The target was a lasso peptide biosynthesis PqqD family chaperone from Paenibacillaceae.

Target sequence: MSHSLEFPNRLFTQADGNLVSDMNGEKVMLSIQSGKYYNLGEIGGRIWELIASPLSVGQITDILVNEYEVDPAECSQEVERFIQALSKEQLVRSMDALPE

Starting antibody Fv, numbered sequentially along each chain: VH: DVQLQESGPSLVKPSQTLSLTCSVTGDSIINDWWSWIRKFPGNRLEYMGYVVAFGMTNYNPSLKSRISITRDTSKNQYYLDLNSVTTEDTATYYCANDDLDYWGQGTLVTVSA VL: DIVLTQSPATLSVTPGNSVSLSCRASQSISSDLHWYQQKSHESPRLLIKFASTRVSGIPSRFSGSGSGTDFTLSINSVETEDFGMYFCQQSDDHPYTFGGGTKLEIK

This is the structural model for those sequences.
């Protein structure tokens, strides 16, 4: 099914407690609390930089479409999935006008 | 319906890299999270890791730095590379989606001199 | 890692009888527990997701229950096609983990 109300109005920002290194243009992350390692990749690493300030999926998508040669519809879907992955791994914090 | 199929060599020598391909049909790989799982002799299953949007990965720490999972959206495929294999890596390897409700048929990889 | 302990390791049963398979988690996993059947030379087949939700196409003789740390798969009136391995799997935290399995065999 398409987008939930949660994404259009929700902002995401970095959670604390993660160490990030740049390795060959890709970002690698260590969660200090969990001890888990993640490779965010190049575009994922750019998204991580962007959400140093709270941003919505739509805002992230708009920035990436201007910075990369990507199809906007596919980019939007990938941003949504990427943020979902970060949320599942507890790497982001969310804030919005619709707290639940 | 989504279908997954593993391909690659069935025999790999110790110290080499095990490389497998998962071909996905019936949906685009940008729409899900994609996993590798292996089953050892003796029926022990091990979740190896996943790849998701923009190539983000997370790996089972038991594999240390030996594992790499990548994807190619233009071919609708994703891949497993496992470096420096030993006979203890002999297993049936499966690709699967995030919910583990779609699985490939599995491919037996034997690591032997 | 979250350890899942399945018991018994082997369960011998005459077709027509009912059985229950146990899976215990090393910490609370809420209801993020799933059950699979795997027959020889086949891929795992998802039977029950989220502790109690039967997957479409799975016979009604299969049911699941439990939450937290203790989970049960029940098979009413076992049929000959039901023999094989059964695994539980948790999705509460990565890496996902599997139980050691219960072999269901004909008595």
């Amino acid at each position: 099914m398409s987008h939930s109300l949660e994404f259009p109005n929700r902002l995401f920002t970095q959670a604390d407690g993660n160490l990030v290194s740049d390795m060959n243009g890709e970002k690698v992350m260590l969660s200090i609390q969990s001890g888990k390692y993640y490779n965010l990749g190049e575009i994922g690493g750019r998204i991580w930089e962007l959400i140093a300030s709270p941003l919505s999926v739509g805002q992230i998508t708009d920035i990436l479409v201007n910075e990369y040669e990507v199809d906007p519809a596919e980019c939007s879907q990938e941003v949504e999935r990427f943020i979902q992955a970060l949320s599942k791994e507890q790497l982001v914090r969310s804030m919005d006008a619709l707290p639940e | 319906d989504v279908q997954l199929q593993e391909s690659g060599p069935s025999l790999v020598k110790p110290s080499q890299t095990l490389s497998l391909t998962c071909s996905v049909t019936g949906d685009s790989i940008i729409n899900d999270w994609w996993s590798w799982i292996r089953k050892f002799p003796g029926n022990r299953l091990e979740y190896m890791g996943y790849v998701v949007a923009f190539g983000m990965t997370n790996y089972n720490p038991s594999l240390k730095s030996r594992i790499s999972i990548t994807r190619d959206t233009s071919k609708n495929q994703y891949y497993l590379d496992l470096n420096s294999v030993t006979t203890e890596d002999t297993a049936t390897y499966y690709c699967a989606n995030d919910d583990l409700d779609y699985w490939g048929q599995g491919t037996l990889v034997t690591v032997s001199a | 890692d979250i350890v899942l302990t399945q018991s018994p390791a082997t369960l011998s049963v005459t077709p027509g009888n009912s059985v229950s398979l146990s899976c215990r988690a090393s910490q609370s996993i809420s209801s993020d527990l799933h059950w699979y059947q795997q027959k020889s030379h086949e891929s795992p087949r998802l039977l029950i997701k989220f502790a109690s939700t039967r997957v479409s196409g799975i016979p009604s003789r299969f049911s699941g229950s439990g939450s937290g740390t203790d989970f049960t798969l029940s098979i009413n009136s076992v049929e000959t096609e039901d023999f094989g391995m059964y695994f539980c799997q948790q999705s509460d935290d990565h890496p996902y983990t599997f139980g050691g399995g219960t072999k269901l065999e004909i008595k």

Nothing was measured in a laboratory; every structure and outcome was a computational prediction.

## Design 1: Gly55 and Asn58

Heavy-chain Gly55→Phe and Asn58→Glu were combined. The glycine had grazed target Asn39, while the asparagine lay against target Tyr38 and hydrogen-bonded to the Tyr37 backbone. Predicted binding was greatly reduced. Glu58 formed a salt bridge with target Lys36 but approached target Glu89, which lost its hydrogen bond to heavy-chain Tyr50. Charge repulsion or the loss of glycine's flexibility may have been responsible.

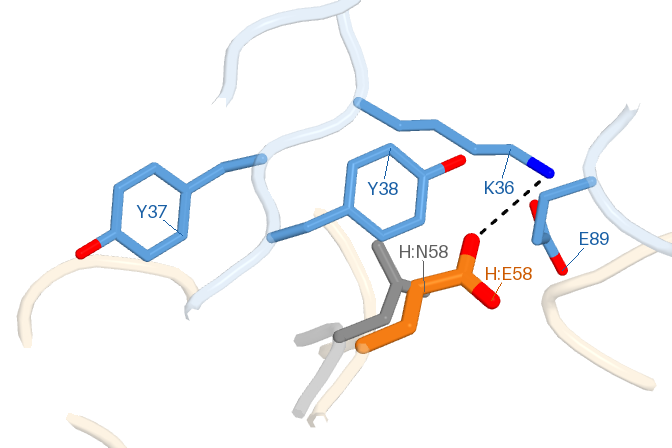
Heavy-chain Asn58→Glu, old side chain gray and new orange, with target Lys36, Tyr37, Tyr38 and Glu89 in blue. Each close-up shows one of several predicted models, with close polar atoms joined by dashes; the text follows the consensus of the predictions, so the two can differ.

## Design 2: Ala53 and Thr57

Heavy-chain Ala53→Lys accompanied Thr57→Ser. The alanine had nestled against target Glu78, Arg81 and Phe82, and the threonine shared a backbone hydrogen bond with target Asn39. The calculation strongly disfavored the pair. No reliable pose emerged, possibly because lysine was too long to fit beside the target helix.

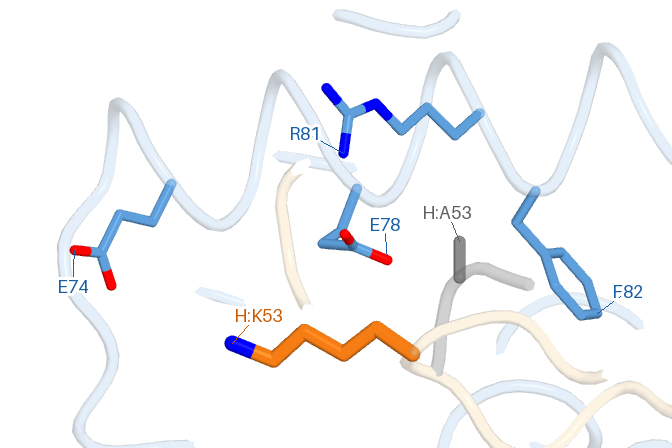
Heavy-chain Ala53→Lys with target Glu78, Arg81 and Phe82.

## Design 3: Tyr50 and Ala53

Heavy-chain Tyr50→His replaced a hydrogen-bond partner of target Glu89, and Ala53→Trp enlarged the same helix-facing alanine. By the model, this design was far less likely to bind. Its placement was uncertain; crowding by tryptophan was plausible but inseparable from the histidine's effect.

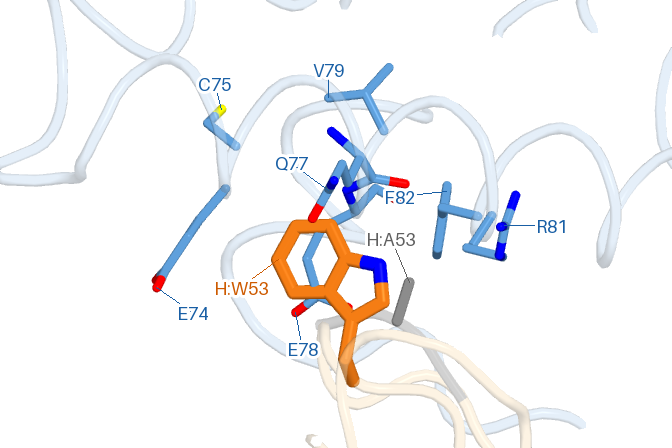
Heavy-chain Ala53→Trp, overlaid on the parent's pose, with target Glu78, Arg81 and Phe82.

## Design 4: Ile30

Heavy-chain Ile30→Phe changed a CDR-H1 residue resting on target Glu74 and Glu78. Predicted binding was reduced. The ring touched the same two glutamates, so the contacts did not explain the loss.

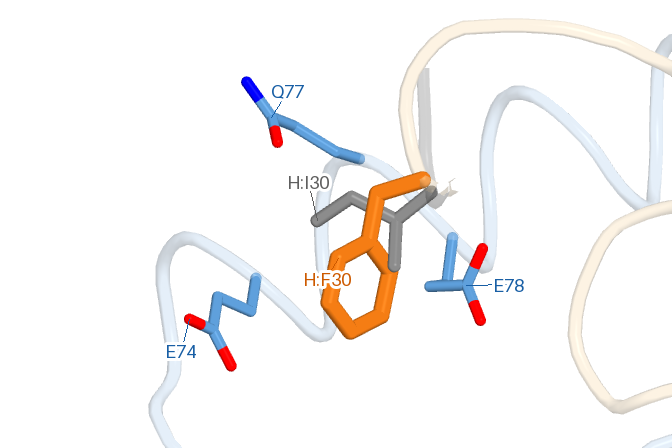
Heavy-chain Ile30→Phe with target Glu74, Gln77 and Glu78.

## Design 5: Val52

Heavy-chain Val52→Gly removed a side chain that leaned on target Arg81. The design was strongly disfavored by the calculation. Glycine made no lasting contact, heavy-chain Trp33 left target Lys88, and heavy-chain Tyr50 lost its bond to target Glu89. The valine may therefore have braced its neighbors.

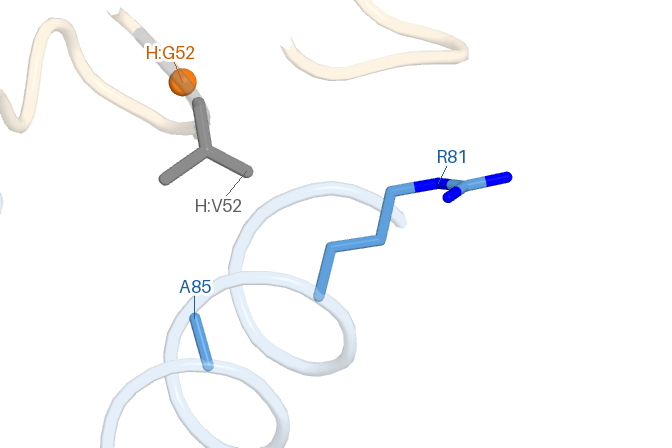
Heavy-chain Val52→Gly with target Arg81 and Ala85.

## Design 6: Tyr50

Heavy-chain Tyr50→Phe deleted the hydroxyl bonded to target Glu89. The model rated binding less likely. The ring only brushed that glutamate, although heavy-chain Val52 gained contact with target Ala85. The hydrogen bond probably helped in this parent.

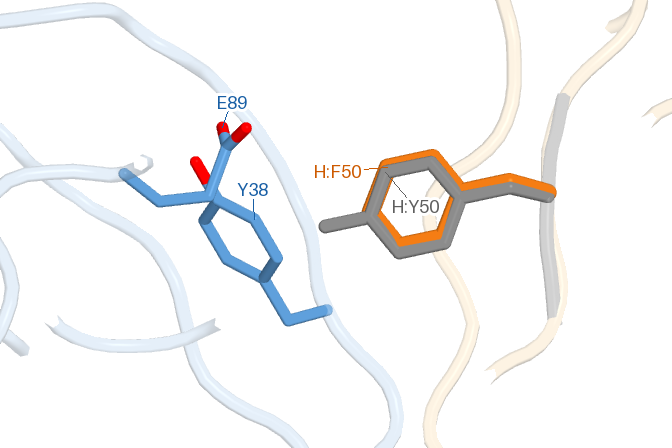
Heavy-chain Tyr50→Phe with target Tyr38 and Glu89.

## Design 7: Ala53 and Asn58

Heavy-chain Ala53→Gly removed the methyl facing target Glu78, Arg81 and Phe82, while Asn58→Gln lengthened the amide touching target Tyr37 and Tyr38. Predicted binding improved, and this design became the parent.

Gly53 scarcely met the helix, and neighboring Phe54 exchanged target Phe82 for Leu64 and Cys75. Gln58 stayed against target Tyr38, but the bond to target Tyr37 disappeared, as did heavy-chain Tyr50's bond to target Glu89. Glycine may have let Phe54 settle better into its hydrophobic pocket, although neither substitution was tested alone.

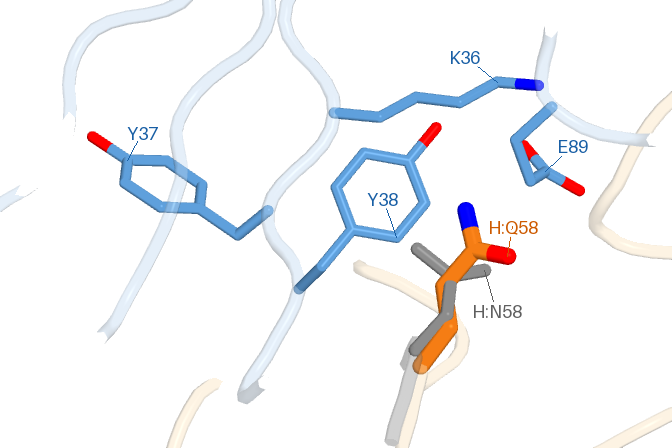
Heavy-chain Asn58→Gln with target Lys36, Tyr37, Tyr38 and Glu89.

## Design 8: Asp32

Heavy-chain Asp32→Tyr replaced an acid in marginal contact with target Arg81. The calculation disfavored it. Tyrosine made equally little contact, and heavy-chain Tyr50 regained its bond to target Glu89. Perhaps the aspartate had supplied a longer-range attraction to the arginine.

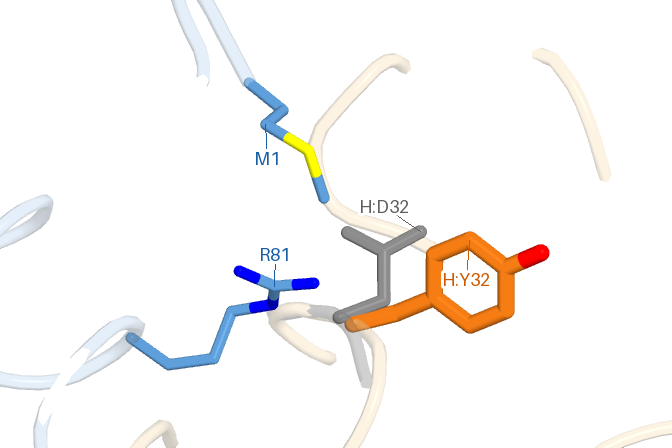
Heavy-chain Asp32→Tyr with target Met1 and Arg81.

## Design 9: Tyr50 and Gly55

Heavy-chain Tyr50→Arg was paired with Gly55→Ser. In the parent, the tyrosine only skimmed target Tyr38 and Glu89, and the glycine target Asn39. Predicted binding fell sharply. Without a dependable pose, neither substitution could be singled out.

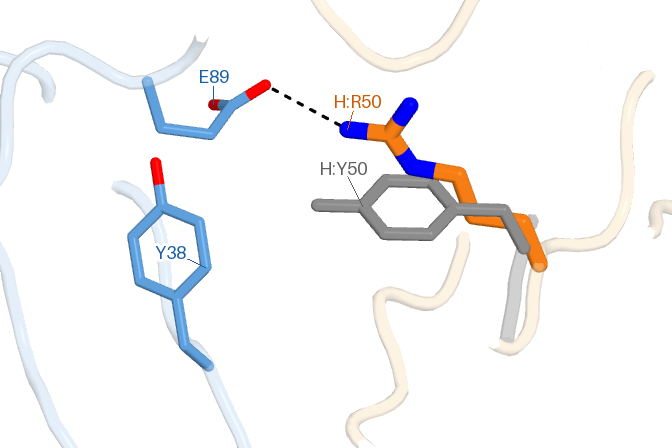
Heavy-chain Tyr50→Arg with target Tyr38 and Glu89.

## Design 10: Trp33

Heavy-chain Trp33→Phe shrank an aromatic side chain lying on target Ala85 and Lys88. The design was more likely to bind, by the model, and became the parent. Phenylalanine kept both contacts and added target Gln84, suggesting that the smaller ring fitted the helix better. The gain came despite lost hydrogen bonds from heavy-chain Asn31 to target Arg81 and from light-chain Tyr96 to target Lys88.

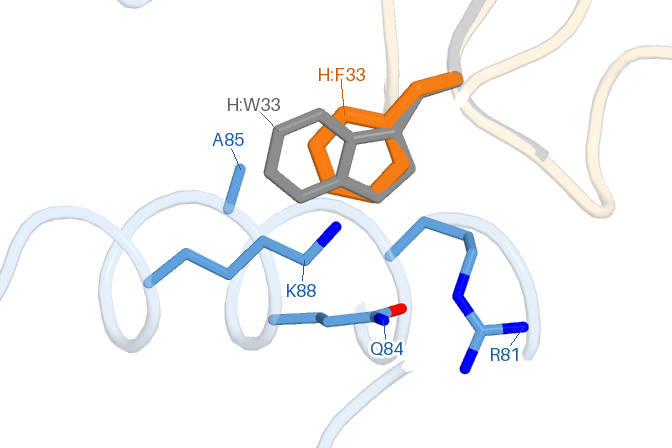
Heavy-chain Trp33→Phe with target Gln84, Ala85 and Lys88.

## Design 11: Ile30 and Gly53

Heavy-chain Ile30→Val shortened a residue touching target Glu74, Gln77 and Glu78, and Gly53→Pro stiffened the loop where it grazed the helix. The calculation weighed heavily against the pair. Valine retained only target Glu78, while proline pressed on Glu78 and Arg81. Heavy-chain Val52 shifted from target Arg81 to Ala85, and heavy-chain Phe54 from target Leu64 to Phe82. Both lost packing and a displaced loop could have contributed.

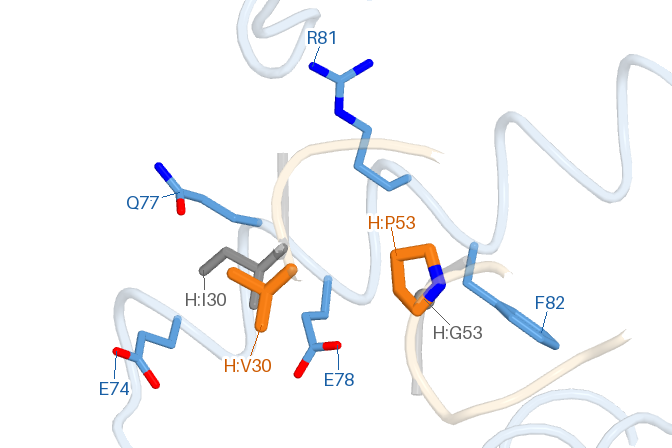
Heavy-chain Ile30→Val and Gly53→Pro with target Glu74, Gln77, Glu78 and Arg81.

## Design 12: Phe54 and Gln58

Heavy-chain Phe54→Lys came with Gln58→Ile. The phenylalanine had sat among target Ile43, Ile47, Leu64, Cys75, Glu78 and Val79, and the glutamine on target Tyr38. Binding became far less likely in the model, which found no convincing pose. Burying a charge in a largely nonpolar pocket was a likely cost, though the isoleucine may also have mattered.

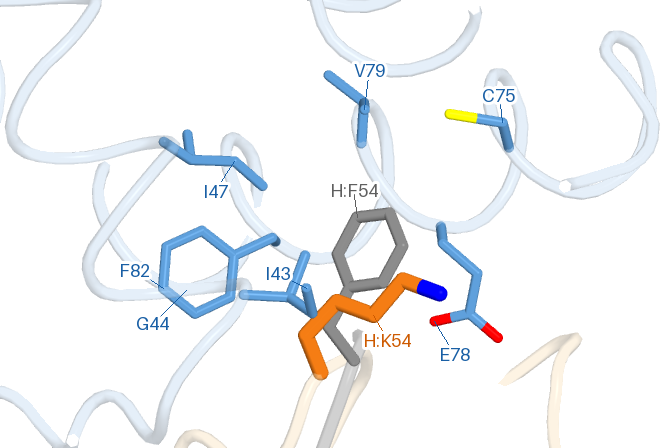
Heavy-chain Phe54→Lys with target Ile43, Ile47, Cys75 and Val79.

## Design 13: Met56

Heavy-chain Met56→His altered a residue surrounded by target Tyr38, Leu40, Phe82, Ala85 and Leu86. Predicted binding was greatly reduced, and the complex was poorly defined. A rigid, polar ring probably could not replace flexible methionine in this hydrophobic cleft between strand and helix.

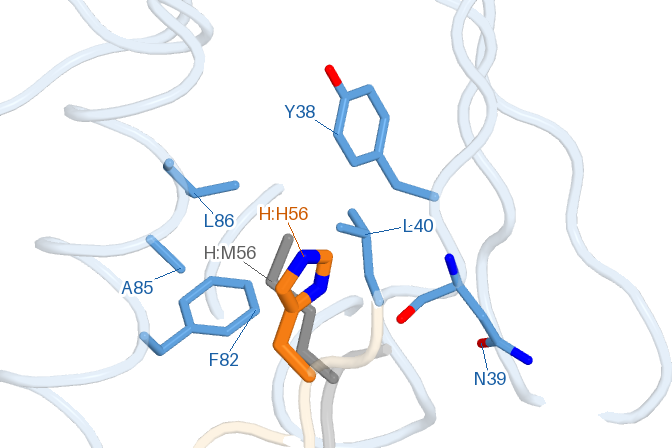
Heavy-chain Met56→His, overlaid on the parent's pose, with target Tyr38, Leu40, Phe82 and Leu86.

## Design 14: Phe54 and Asp99

Heavy-chain Phe54→Tyr added a hydroxyl to the pocket ring, and Asp99→Leu changed a CDR-H3 residue touching target Met1. The calculation disfavored the combination. Leucine kept that contact, but tyrosine lost target Ile47, Leu64 and Val79, suggesting that the pocket accommodated the hydroxyl poorly. The two effects were not separated.

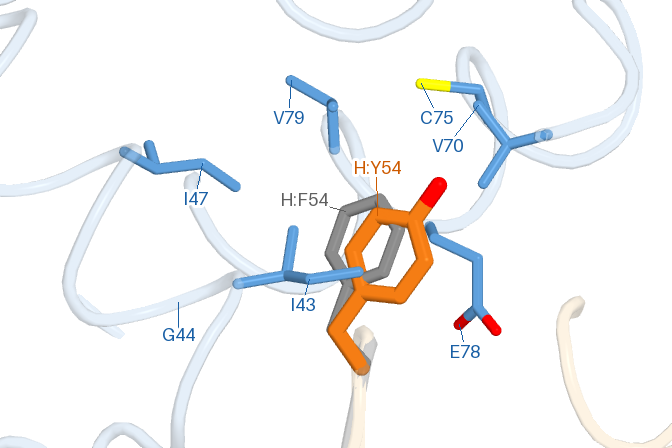
Heavy-chain Phe54→Tyr with target Ile43, Ile47, Cys75 and Glu78.

## Design 15: Asp32 and Val52

Heavy-chain Asp32→Ser and Val52→Thr changed two neighbors of target Arg81, the first peripheral and the second in close contact. By the model, the design was much less likely to bind. No trustworthy pose resulted; either the lost negative charge or the added polarity at position 52 might have been to blame.

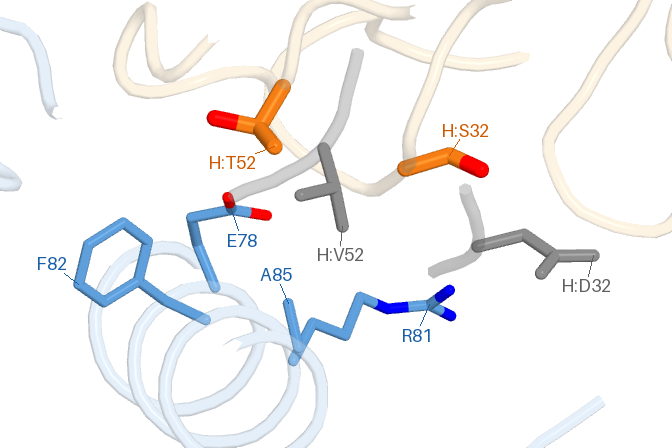
Heavy-chain Val52→Thr and Asp32→Ser with target Glu78, Arg81 and Ala85.

## Design 16: Asn31 and Gln58

Heavy-chain Asn31→Ser trimmed a residue lightly touching target Gln77 and Arg81, while Gln58→Asn restored the original amide beside target Tyr38. Predicted binding was reduced. Ser31 gained a backbone hydrogen bond with target Arg81, and Asn58 still met target Tyr38, so the contacts offered no clear explanation.

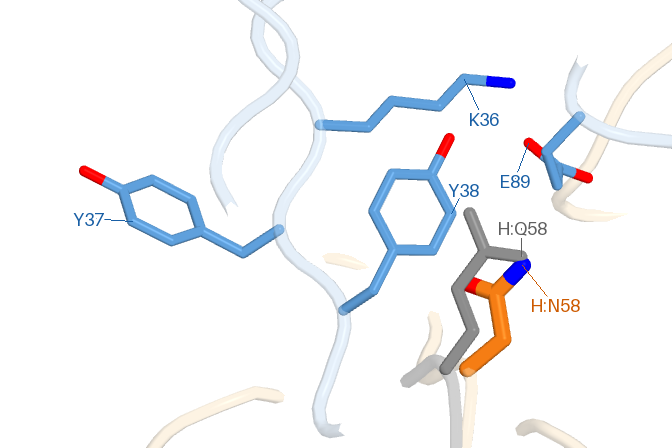
Heavy-chain Gln58→Asn with target Lys36, Tyr37 and Tyr38.

## Design 17: Ile30 and Gly53

Heavy-chain Ile30→Tyr enlarged the residue on target Glu74, Gln77 and Glu78, and Gly53→Thr added a branched side chain beside target Glu78, Arg81 and Phe82. The pair was strongly disfavored by the calculation. The antibody could not be placed reliably, perhaps because of crowding along the helix.

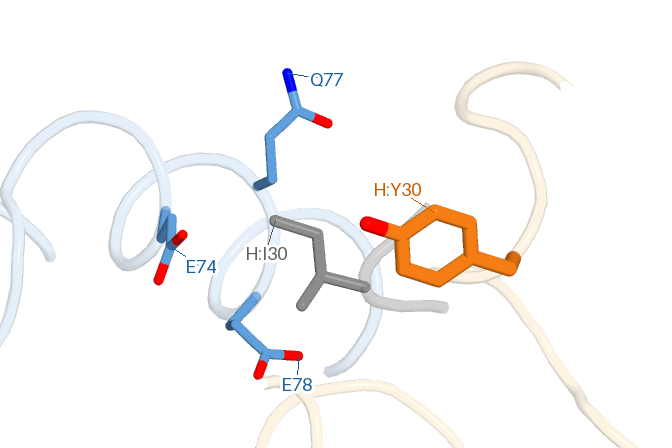
Heavy-chain Ile30→Tyr, overlaid on the parent's pose, with target Glu74, Gln77 and Glu78.

## Design 18: Gly53

Heavy-chain Gly53→Asp changed only the glycine that skirted target Glu78, Arg81 and Phe82. Predicted binding dropped steeply. Aspartate formed a salt bridge with target Arg81 but sat close to the like-charged Glu78. Heavy-chain Val52 lost target Arg81, and heavy-chain Phe54 traded target Leu64 and Cys75 for Phe82. Added bulk, here compounded by repulsion, probably disturbed the loop's fit.

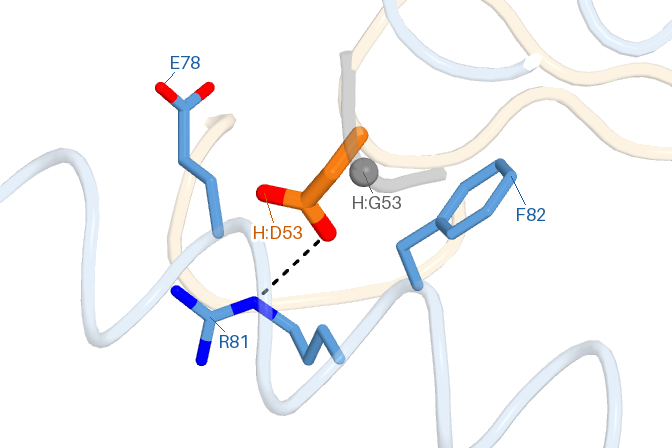
Heavy-chain Gly53→Asp with target Glu78, Arg81 and Phe82.

## What the predictions favored

Design 10 was the best overall. It carried heavy-chain Trp33→Phe, Ala53→Gly and Asn58→Gln, and its predicted binding was greatly improved over the start.

Final sequence: VH: DVQLQESGPSLVKPSQTLSLTCSVTGDSIINDFWSWIRKFPGNRLEYMGYVVGFGMTQYNPSLKSRISITRDTSKNQYYLDLNSVTTEDTATYYCANDDLDYWGQGTLVTVSA VL: DIVLTQSPATLSVTPGNSVSLSCRASQSISSDLHWYQQKSHESPRLLIKFASTRVSGIPSRFSGSGSGTDFTLSINSVETEDFGMYFCQQSDDHPYTFGGGTKLEIK

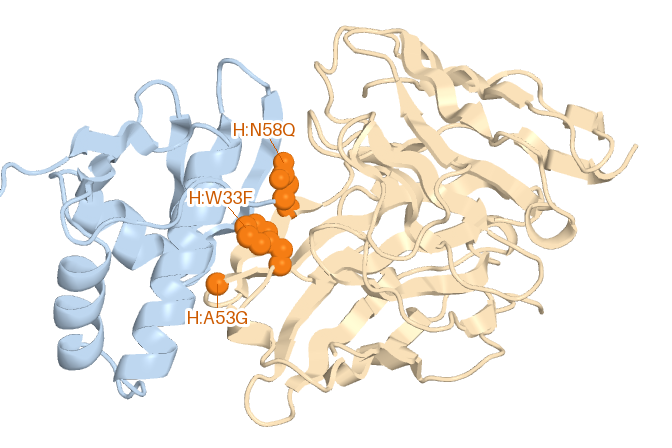
The final complex, target pale blue and antibody pale orange, with side chains that differ from the start as orange spheres.

The predictions favored an interface built on two nonpolar CDR-H2 anchors: heavy-chain Phe54 in the pocket among the target's helices, and heavy-chain Met56 between strand and helix. In the same loop, they favored valine at 52, glycine at 53 and glutamine at 58, while Thr57 paired its backbone with target Asn39. In CDR-H1, isoleucine at 30 and phenylalanine at 33 lined the target helix, and aspartate was preferred at 32.

Salt bridges joined heavy-chain Arg71 to target Glu78, heavy-chain Asp98 to target Lys88, and light-chain Asp93 to target Lys36, although none was tested by substitution.

The calculations argued against polar replacements for the anchors, bulk or charge at heavy-chain 53, aromatic rings at 30, and removal of the Val52 side chain or Tyr50 hydroxyl. New salt bridges beside a like charge brought no net gain. Overall, they appeared to reward well-fitted nonpolar side chains more than additional polar bonds.